User: A phenylalanine on a strand of the target, aspartate/glutamate leucyltransferase, lies against side chains from the first and third strands of a 69-residue minibinder. These are the sequences.

Target: MSSNTPSQLTRDLRFFLTVPHGCSYLPDREATTLFLDPQEQPGQGVYDALALLGFRRSGRHLYRPHCEGCRACISVRIPVEDFTPKRTQRKLISRNVDLETRMLPAAFYEEHYALYARYIRTRHADGDMYPPSHEQYRTFLTLDHPYARLIEFRLQGQLLGVAATDLLSHGVSAIYTFFDPSPAFERRSLGTYAILHQIELARRLGRPHVYLGYWIRQCRKMSYKQDFEPLEYLDGRHWRRQIPLVE

Starting binder: MEEVSMAVRVKLSPDDTLEILADELEVFLEAFDKFARRKGAKYRYEALATIFYDPDDGPSLVIFGRARR

Folding the sequences together gives this model.
Amino acid sequence: MSSNTPSQLTRDLRFFLTVPHGCSYLPDREATTLFLDPQEQPGQGVYDALALLGFRRSGRHLYRPHCEGCRACISVRIPVEDFTPKRTQRKLISRNVDLETRMLPAAFYEEHYALYARYIRTRHADGDMYPPSHEQYRTFLTLDHPYARLIEFRLQGQLLGVAATDLLSHGVSAIYTFFDPSPAFERRSLGTYAILHQIELARRLGRPHVYLGYWIRQCRKMSYKQDFEPLEYLDGRHWRRQIPLVE
Amino acid sequence: MEEVSMAVRVKLSPDDTLEILADELEVFLEAFDKFARRKGAKYRYEALATIFYDPDDGPSLVIFGRARR
Repeated sequence: MSSNTPSQLTRDLRFFLTVPHGCSYLPDREATTLFLDPQEQPGQGVYDALALLGFRRSGRHLYRPHCEGCRACISVRIPVEDFTPKRTQRKLISRNVDLETRMLPAAFYEEHYALYARYIRTRHADGDMYPPSHEQYRTFLTLDHPYARLIEFRLQGQLLGVAATDLLSHGVSAIYTFFDPSPAFERRSLGTYAILHQIELARRLGRPHVYLGYWIRQCRKMSYKQDFEPLEYLDGRHWRRQIPLVE
Repeated sequence: MEEVSMAVRVKLSPDDTLEILADELEVFLEAFDKFARRKGAKYRYEALATIFYDPDDGPSLVIFGRARR
């Protein structure tokens, strides 16, 4: 039960399906992307509903893959109540107990952008977000809406990481994490730690799920999402503990 | 009121310039105009061009077009 205004949740929403384009994840495949019309300006209730159907947010866009003949992109989420950290994850939690966290609105902060820029430049010219720019950062990671938040991770005042996080009525959506790429912090595994933190956040908020975006069996950069057990996979309209059958 | 719609998503590279973006918009507008006229659209052509950042793949130009009959 997410809203006291059911009629607003049942009004017609307008979507755009793109013409075919190259798949960003699997070479030589065609993809199409389904977007909520950006002029719809969805509130919490619409976002809550679309997240259950596999939509993800980036900036002002709610989107999902909708590829004909390909079902490789699978939405995944962590059922928080059933999550128990593995030994390696418990070690990461312990290694990071000295970090202070603070949640902020998803506005622009110069210190955050400076960290973002260092992170992107270290991931290099072959990285998907290179080169960084203020315009890119504002479009991608800021949004003037209460559900859009940023979590800071600081060591004795020094900013080590930021997690862009959406607060849903039924979960927490992990949008994007960037962190200090210095070798001194490599053993902290801040990307993984940020997800572990968001699981605990969801538990404290009484939210049953953490959404991790899309997982693709053939894509190594996404394989880390399976390290969080149990994991649920969207198969049609149902979230299942079993990986959907793909051809 | 019936609307006709079309959207495109074009992957961007670091080397793309404003001229390349303008070319993509012009290609879209020409294609959309032909498509919409075949579907009976007569007025209220609108297009929104935006940059979409896929967290896992980076930037694309996305253009959303609609028109009314």

What surrounds that residue?

Advisor: It is the target's Phe16, and the site runs from there past Phe35 and His61 to Phe140 and the loops around Tyr25 and Asp128. All structures and binding effects here are model predictions, so experiments might show something different.

User: With the starting binder as the baseline, what does Gly58Ile do? The glycine, in the third strand, only grazes the target's Asp128 and Met129.

Advisor: Predicted affinity decreases. Isoleucine rests against Asp128, and a greasy side chain is probably a poor neighbour for a carboxylate that favors water.

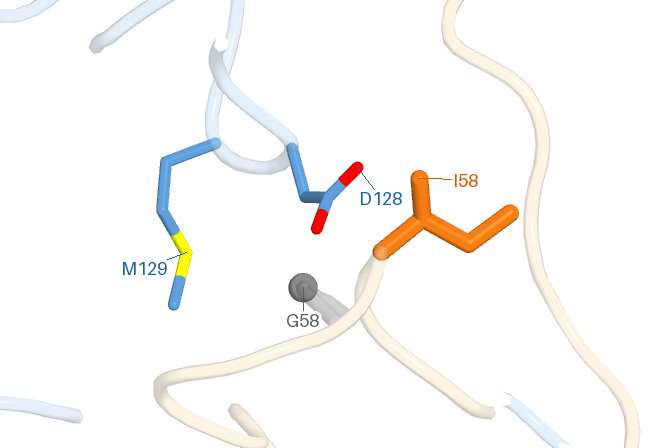
Gly58Ile beside the target's Asp128 and Met129, with the old residue in gray, the new one in orange and target residues in blue. Each close-up shows one of several predicted models, with close polar atoms joined by dashes; the text follows the consensus of the predictions, so the two can differ.

User: What about Ser5Arg? This first-strand serine touches the target's Phe16.

Advisor: Predicted affinity increases, and this mutant becomes the baseline. Arginine keeps the Phe16 contact, lies along the target's Arg14 and hydrogen-bonds to the backbone of Phe15. Its reach and polar tip likely outweigh the cost of a nearby positive charge.

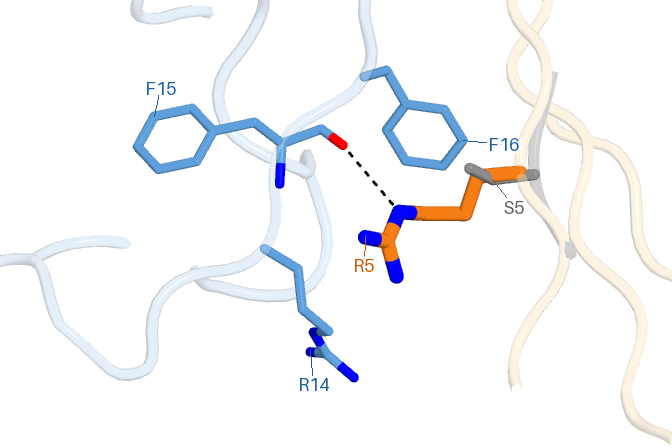
Ser5Arg with the target's Arg14, Phe15 and Phe16.

User: Tyr53, in the second strand, makes a backbone hydrogen bond to the target's Ser58 and nestles against Met129, Gln136, Thr139 and Phe140. How does Tyr53Phe fare?

Advisor: It decreases predicted affinity. Phenylalanine retains everything except the Thr139 contact, which suggests that the hydroxyl helps fill this partly polar patch.

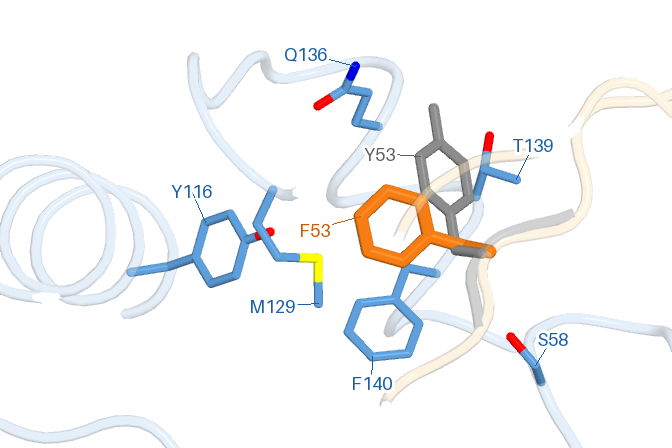
Tyr53Phe among the target's Ser58, Met129, Gln136, Thr139 and Phe140.

User: And Asp57Arg? This third-strand aspartate hydrogen-bonds to the target's Ser24 and touches Tyr25.

Advisor: Predicted affinity decreases sharply. Arginine still touches both, but the Ser24 hydrogen bond goes, as does the backbone bond from the binder's Asp56 to the target's Lys221. A new salt bridge between the binder's Lys11 and the target's Asp128 does not compensate. A short hydrogen-bond acceptor seems to seat this end of the binder better.

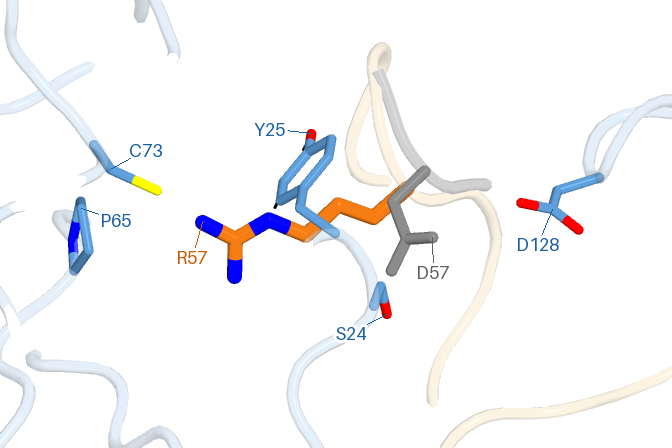
Asp57Arg near the target's Ser24, Tyr25 and Asp128.

User: What happens with Tyr53Thr+Pro55Phe? Tyr53 covers the patch just described, and Pro55, in the following loop, touches the target's Phe140.

Advisor: There is a large decrease in predicted affinity. Threonine gives up the target's Gln136 and Thr139. Phenylalanine reaches Arg56, Ser58, Ile175 and Tyr176, but the binder's Asp56 loses its salt bridge to the target's Arg56 and its contact with Met222. Either the missing tyrosine ring or a disturbed loop could be responsible.

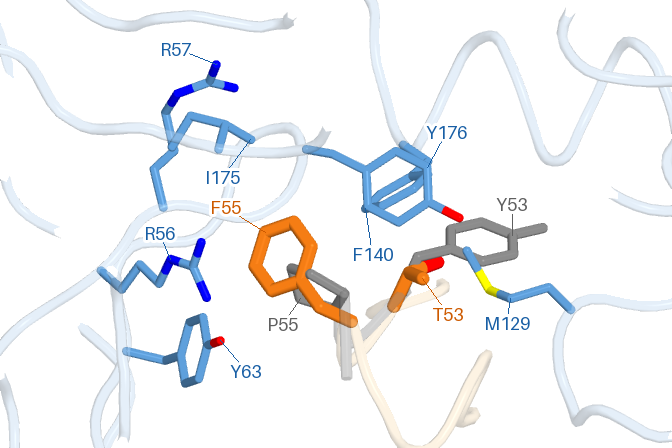
Tyr53Thr+Pro55Phe with the target's Arg56, Met129, Phe140, Ile175 and Tyr176.

User: Val62, in the third strand, leans on the target's Phe35. What does Val62Gly do?

Advisor: Predicted affinity decreases substantially. Glycine makes no lasting contact with the target. The mutation probably both uncovers Phe35 and loosens the sheet, since valine favors strands and glycine is very flexible.

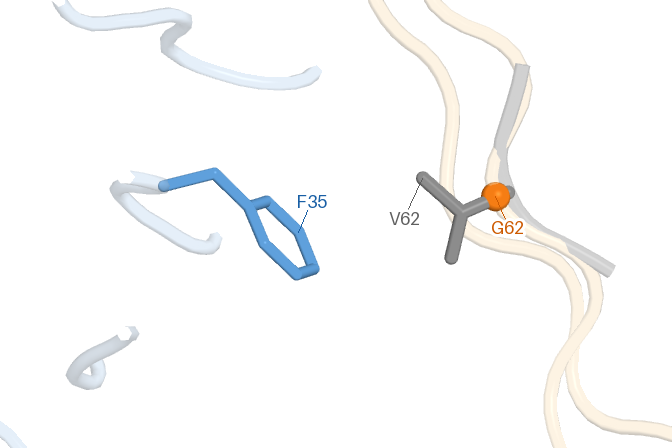
Val62Gly opposite the target's Phe35.

User: How about Arg5Lys+Phe64His? Arg5 engages the target's Arg14, Phe15 and Phe16, while third-strand Phe64 sits among Phe16, Phe35, Pro38 and His61.

Advisor: This pair brings a steep decrease in predicted affinity. The mutant cannot be placed reliably on the target, so its contacts are unknown. Histidine may be too polar for that cluster of rings, and lysine lacks arginine's broad hydrogen-bonding tip, but the effects cannot be separated.

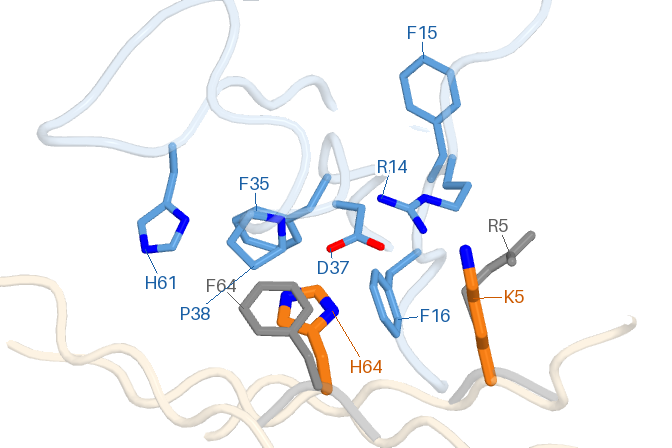
Arg5Lys+Phe64His, overlaid on the baseline's pose, with the target's Arg14, Phe16, Phe35, Pro38 and His61.

User: And Tyr53Trp+Gly58Ala? Both original residues lie by the target's Met129, the tyrosine snugly and the glycine only just.

Advisor: Predicted affinity decreases greatly, and the binding arrangement is too uncertain to read. Both replacements add bulk near the same spot, so crowding is plausible, though neither can be singled out.

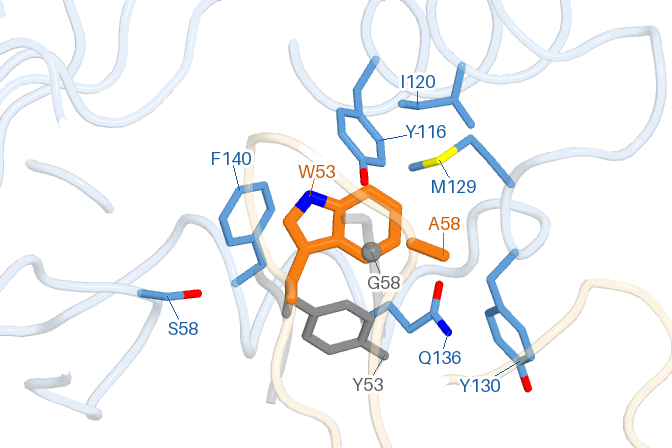
Tyr53Trp+Gly58Ala with the target's Ser58, Met129, Gln136 and Phe140.

User: What about Ser13Lys+Gly65Ala? Ser13 is in a loop with no regular target contact, and third-strand Gly65 brushes the target's Phe16.

Advisor: Predicted affinity increases, and both mutations join the baseline. Lys13 stays clear of the target, and Ala65 still only brushes Phe16. Elsewhere, the binder's Ala7 gains a backbone hydrogen bond with the target's Leu17, Thr50 hydrogen-bonds to the target's His61, and Pro55 meets the target's Tyr176. Replacing a strand glycine may steady the sheet, but neither mutation appears alone, so the credit stays with the pair.

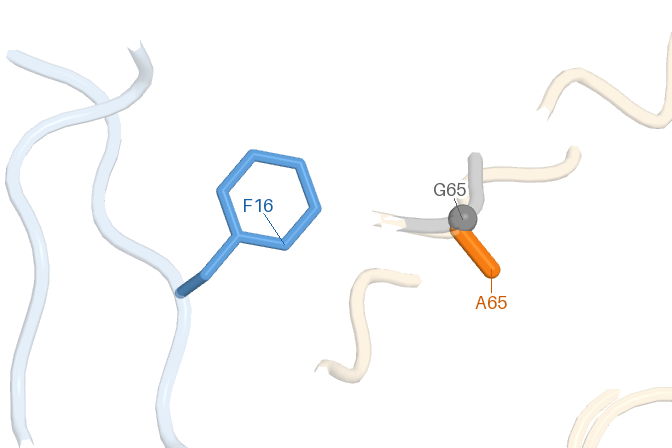
Gly65Ala beside the target's Phe16.

User: Ala47, in the second strand, has no persistent contact with the target. What does Ala47Val do?

Advisor: It decreases predicted affinity. Valine does not engage the target either, so the contacts offer no explanation.

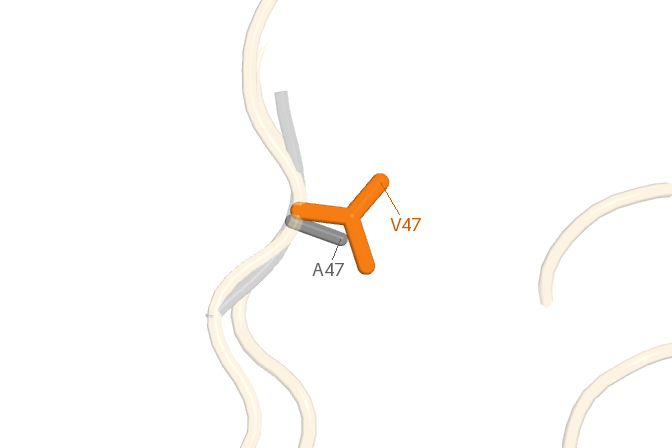
Ala47Val, with no target residue close enough to draw.

User: And Ile51Pro? This second-strand isoleucine skims the target's Thr139.

Advisor: Predicted affinity decreases. Proline lightly touches the target's His61 and Thr139, while the binder's Leu48 and Thr50 lose their packing against Pro38 and His61, respectively. Proline has no backbone NH and restricts the chain, so it likely distorts the strand.

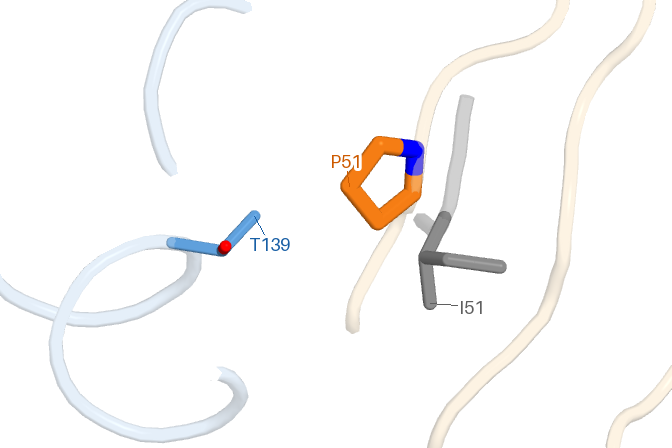
Ile51Pro near the target's Thr139.

User: Its neighbour Phe52 contacts the target's Phe35, His61 and Tyr63. How does Phe52Leu compare?

Advisor: The result is a decrease in predicted affinity. Leucine touches the same residues, but probably matches their rings less well than a flat aromatic side chain. The loop contacts also shift, with the binder's Asp56 losing hydrogen bonds to the target's Tyr25 and Lys221.

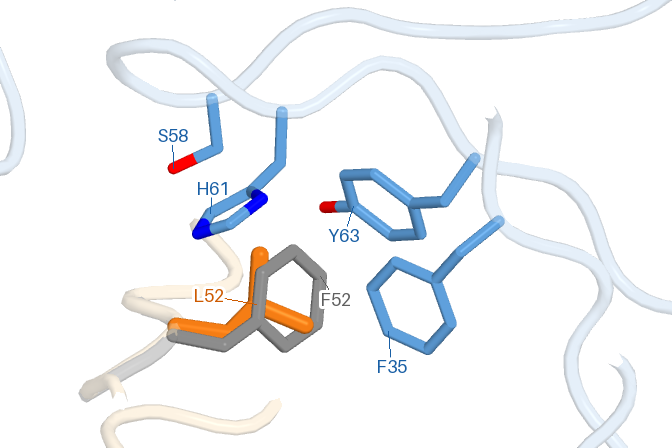
Phe52Leu among the target's Phe35, His61 and Tyr63.

User: What does Arg5Val do? The arginine lies against the target's Arg14 and Phe16 and bonds to the backbone of Phe15.

Advisor: Predicted affinity decreases markedly. Valine keeps only Phe16, and the backbone bond between the binder's Ala7 and the target's Leu17 disappears. As with the original serine, a short side chain apparently cannot span this stretch of the target.

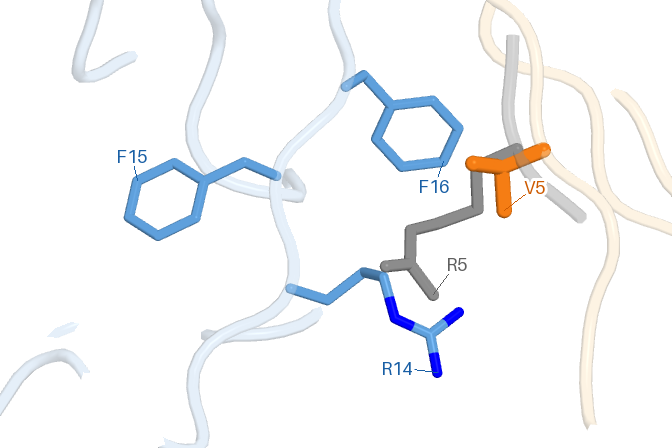
Arg5Val with the target's Arg14, Phe15 and Phe16.

User: And Lys39Arg+Phe52Leu? The binder's Lys39 is in its helix, with no sustained target contact, and Phe52 meets the target's Phe35, His61 and Tyr63.

Advisor: Predicted affinity decreases, as it does with Phe52Leu alone. Arg39 stays off the target, leucine keeps the same partners, and the binder's Asp56 again loses its bond to the target's Tyr25. The leucine is probably enough to explain the outcome.

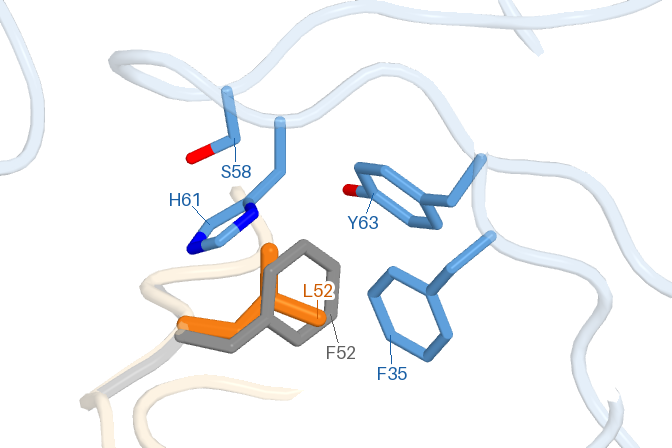
Phe52Leu in the double mutant, with the target's Phe35, His61 and Tyr63.

User: What about Pro14Gln+Ile51Pro? The binder's Pro14 is a loop residue with no stable target contact, and Ile51 just reaches the target's Thr139.

Advisor: This mutant shows a large decrease in predicted affinity. Gln14 grazes the target's Tyr130 and Pro131, and Pro51 rests on Thr139. The binder's Leu48 and Thr50 again lose their packing, and its Asp56 leaves the target's Met222. The drop exceeds that of Ile51Pro alone, so losing the rigid loop proline may add a cost.

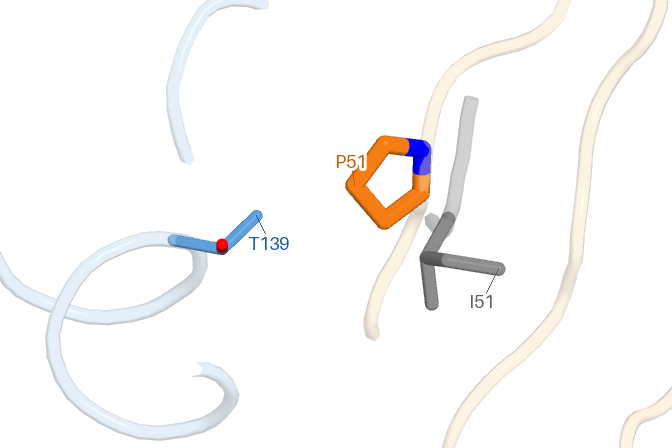
Ile51Pro in the double mutant, beside the target's Thr139.

User: Arg66, in the third strand, forms a salt bridge with the target's Asp37, hydrogen-bonds to Gln39 and touches Phe16, while lying near the positive Arg14. What does Arg66Ala do?

Advisor: Predicted affinity decreases. Alanine only skims the target's Arg14, which now pairs with the binder's Glu46. The lost Asp37 and Gln39 interactions seem to be worth more than the relief from charge repulsion.

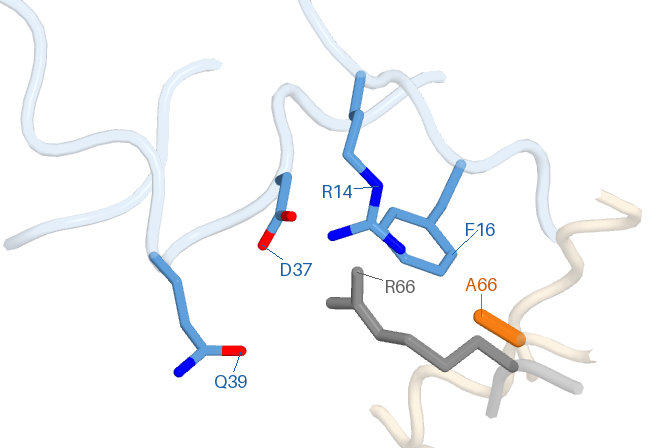
Arg66Ala with the target's Arg14, Phe16, Asp37 and Gln39.

User: Which design is best overall?

Advisor: It is the baseline carrying Ser5Arg+Ser13Lys+Gly65Ala. Its predicted affinity is far higher than that of the starting binder, and its interface is modelled with confidence.

Final binder: MEEVRMAVRVKLKPDDTLEILADELEVFLEAFDKFARRKGAKYRYEALATIFYDPDDGPSLVIFARARR

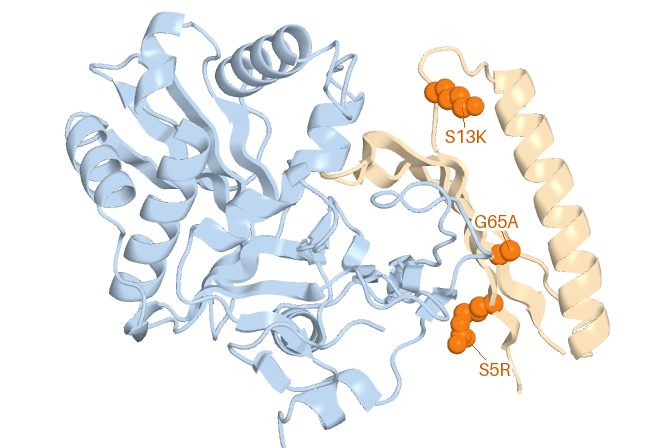
The final complex, with the target in pale blue, the binder in pale orange and the side chains that differ from the start as orange spheres.

User: So what does this target want from a binder?

Advisor: The predictions favor a sheet whose first strand pairs through Ala7 with the backbone of the target's Leu17 and Val19, with arginine at binder position 5 reaching across the target's Arg14, Phe15 and Phe16. In the centre they favor hydrophobic side chains against the target's Phe35 and its neighbours: Phe52, Val62 and probably Phe64, which changes only as part of a pair. Tyrosine is preferred at position 53, facing the target's Met129, Gln136, Thr139 and Phe140.

At the edges, they favor aspartate at binder position 57 for the target's Ser24 and arginine at 66 for the target's Asp37 and Gln39. The binder's Asp56 is never mutated, but its contacts erode in several mutants with lower predicted affinity. Lys13 and Ala65 are favored as a pair.

The changes to avoid, by these predictions, are proline at binder position 51, glycine at 62, leucine at 52, valine at 5 or 47, arginine at 57 and a bulky hydrophobic residue at 58.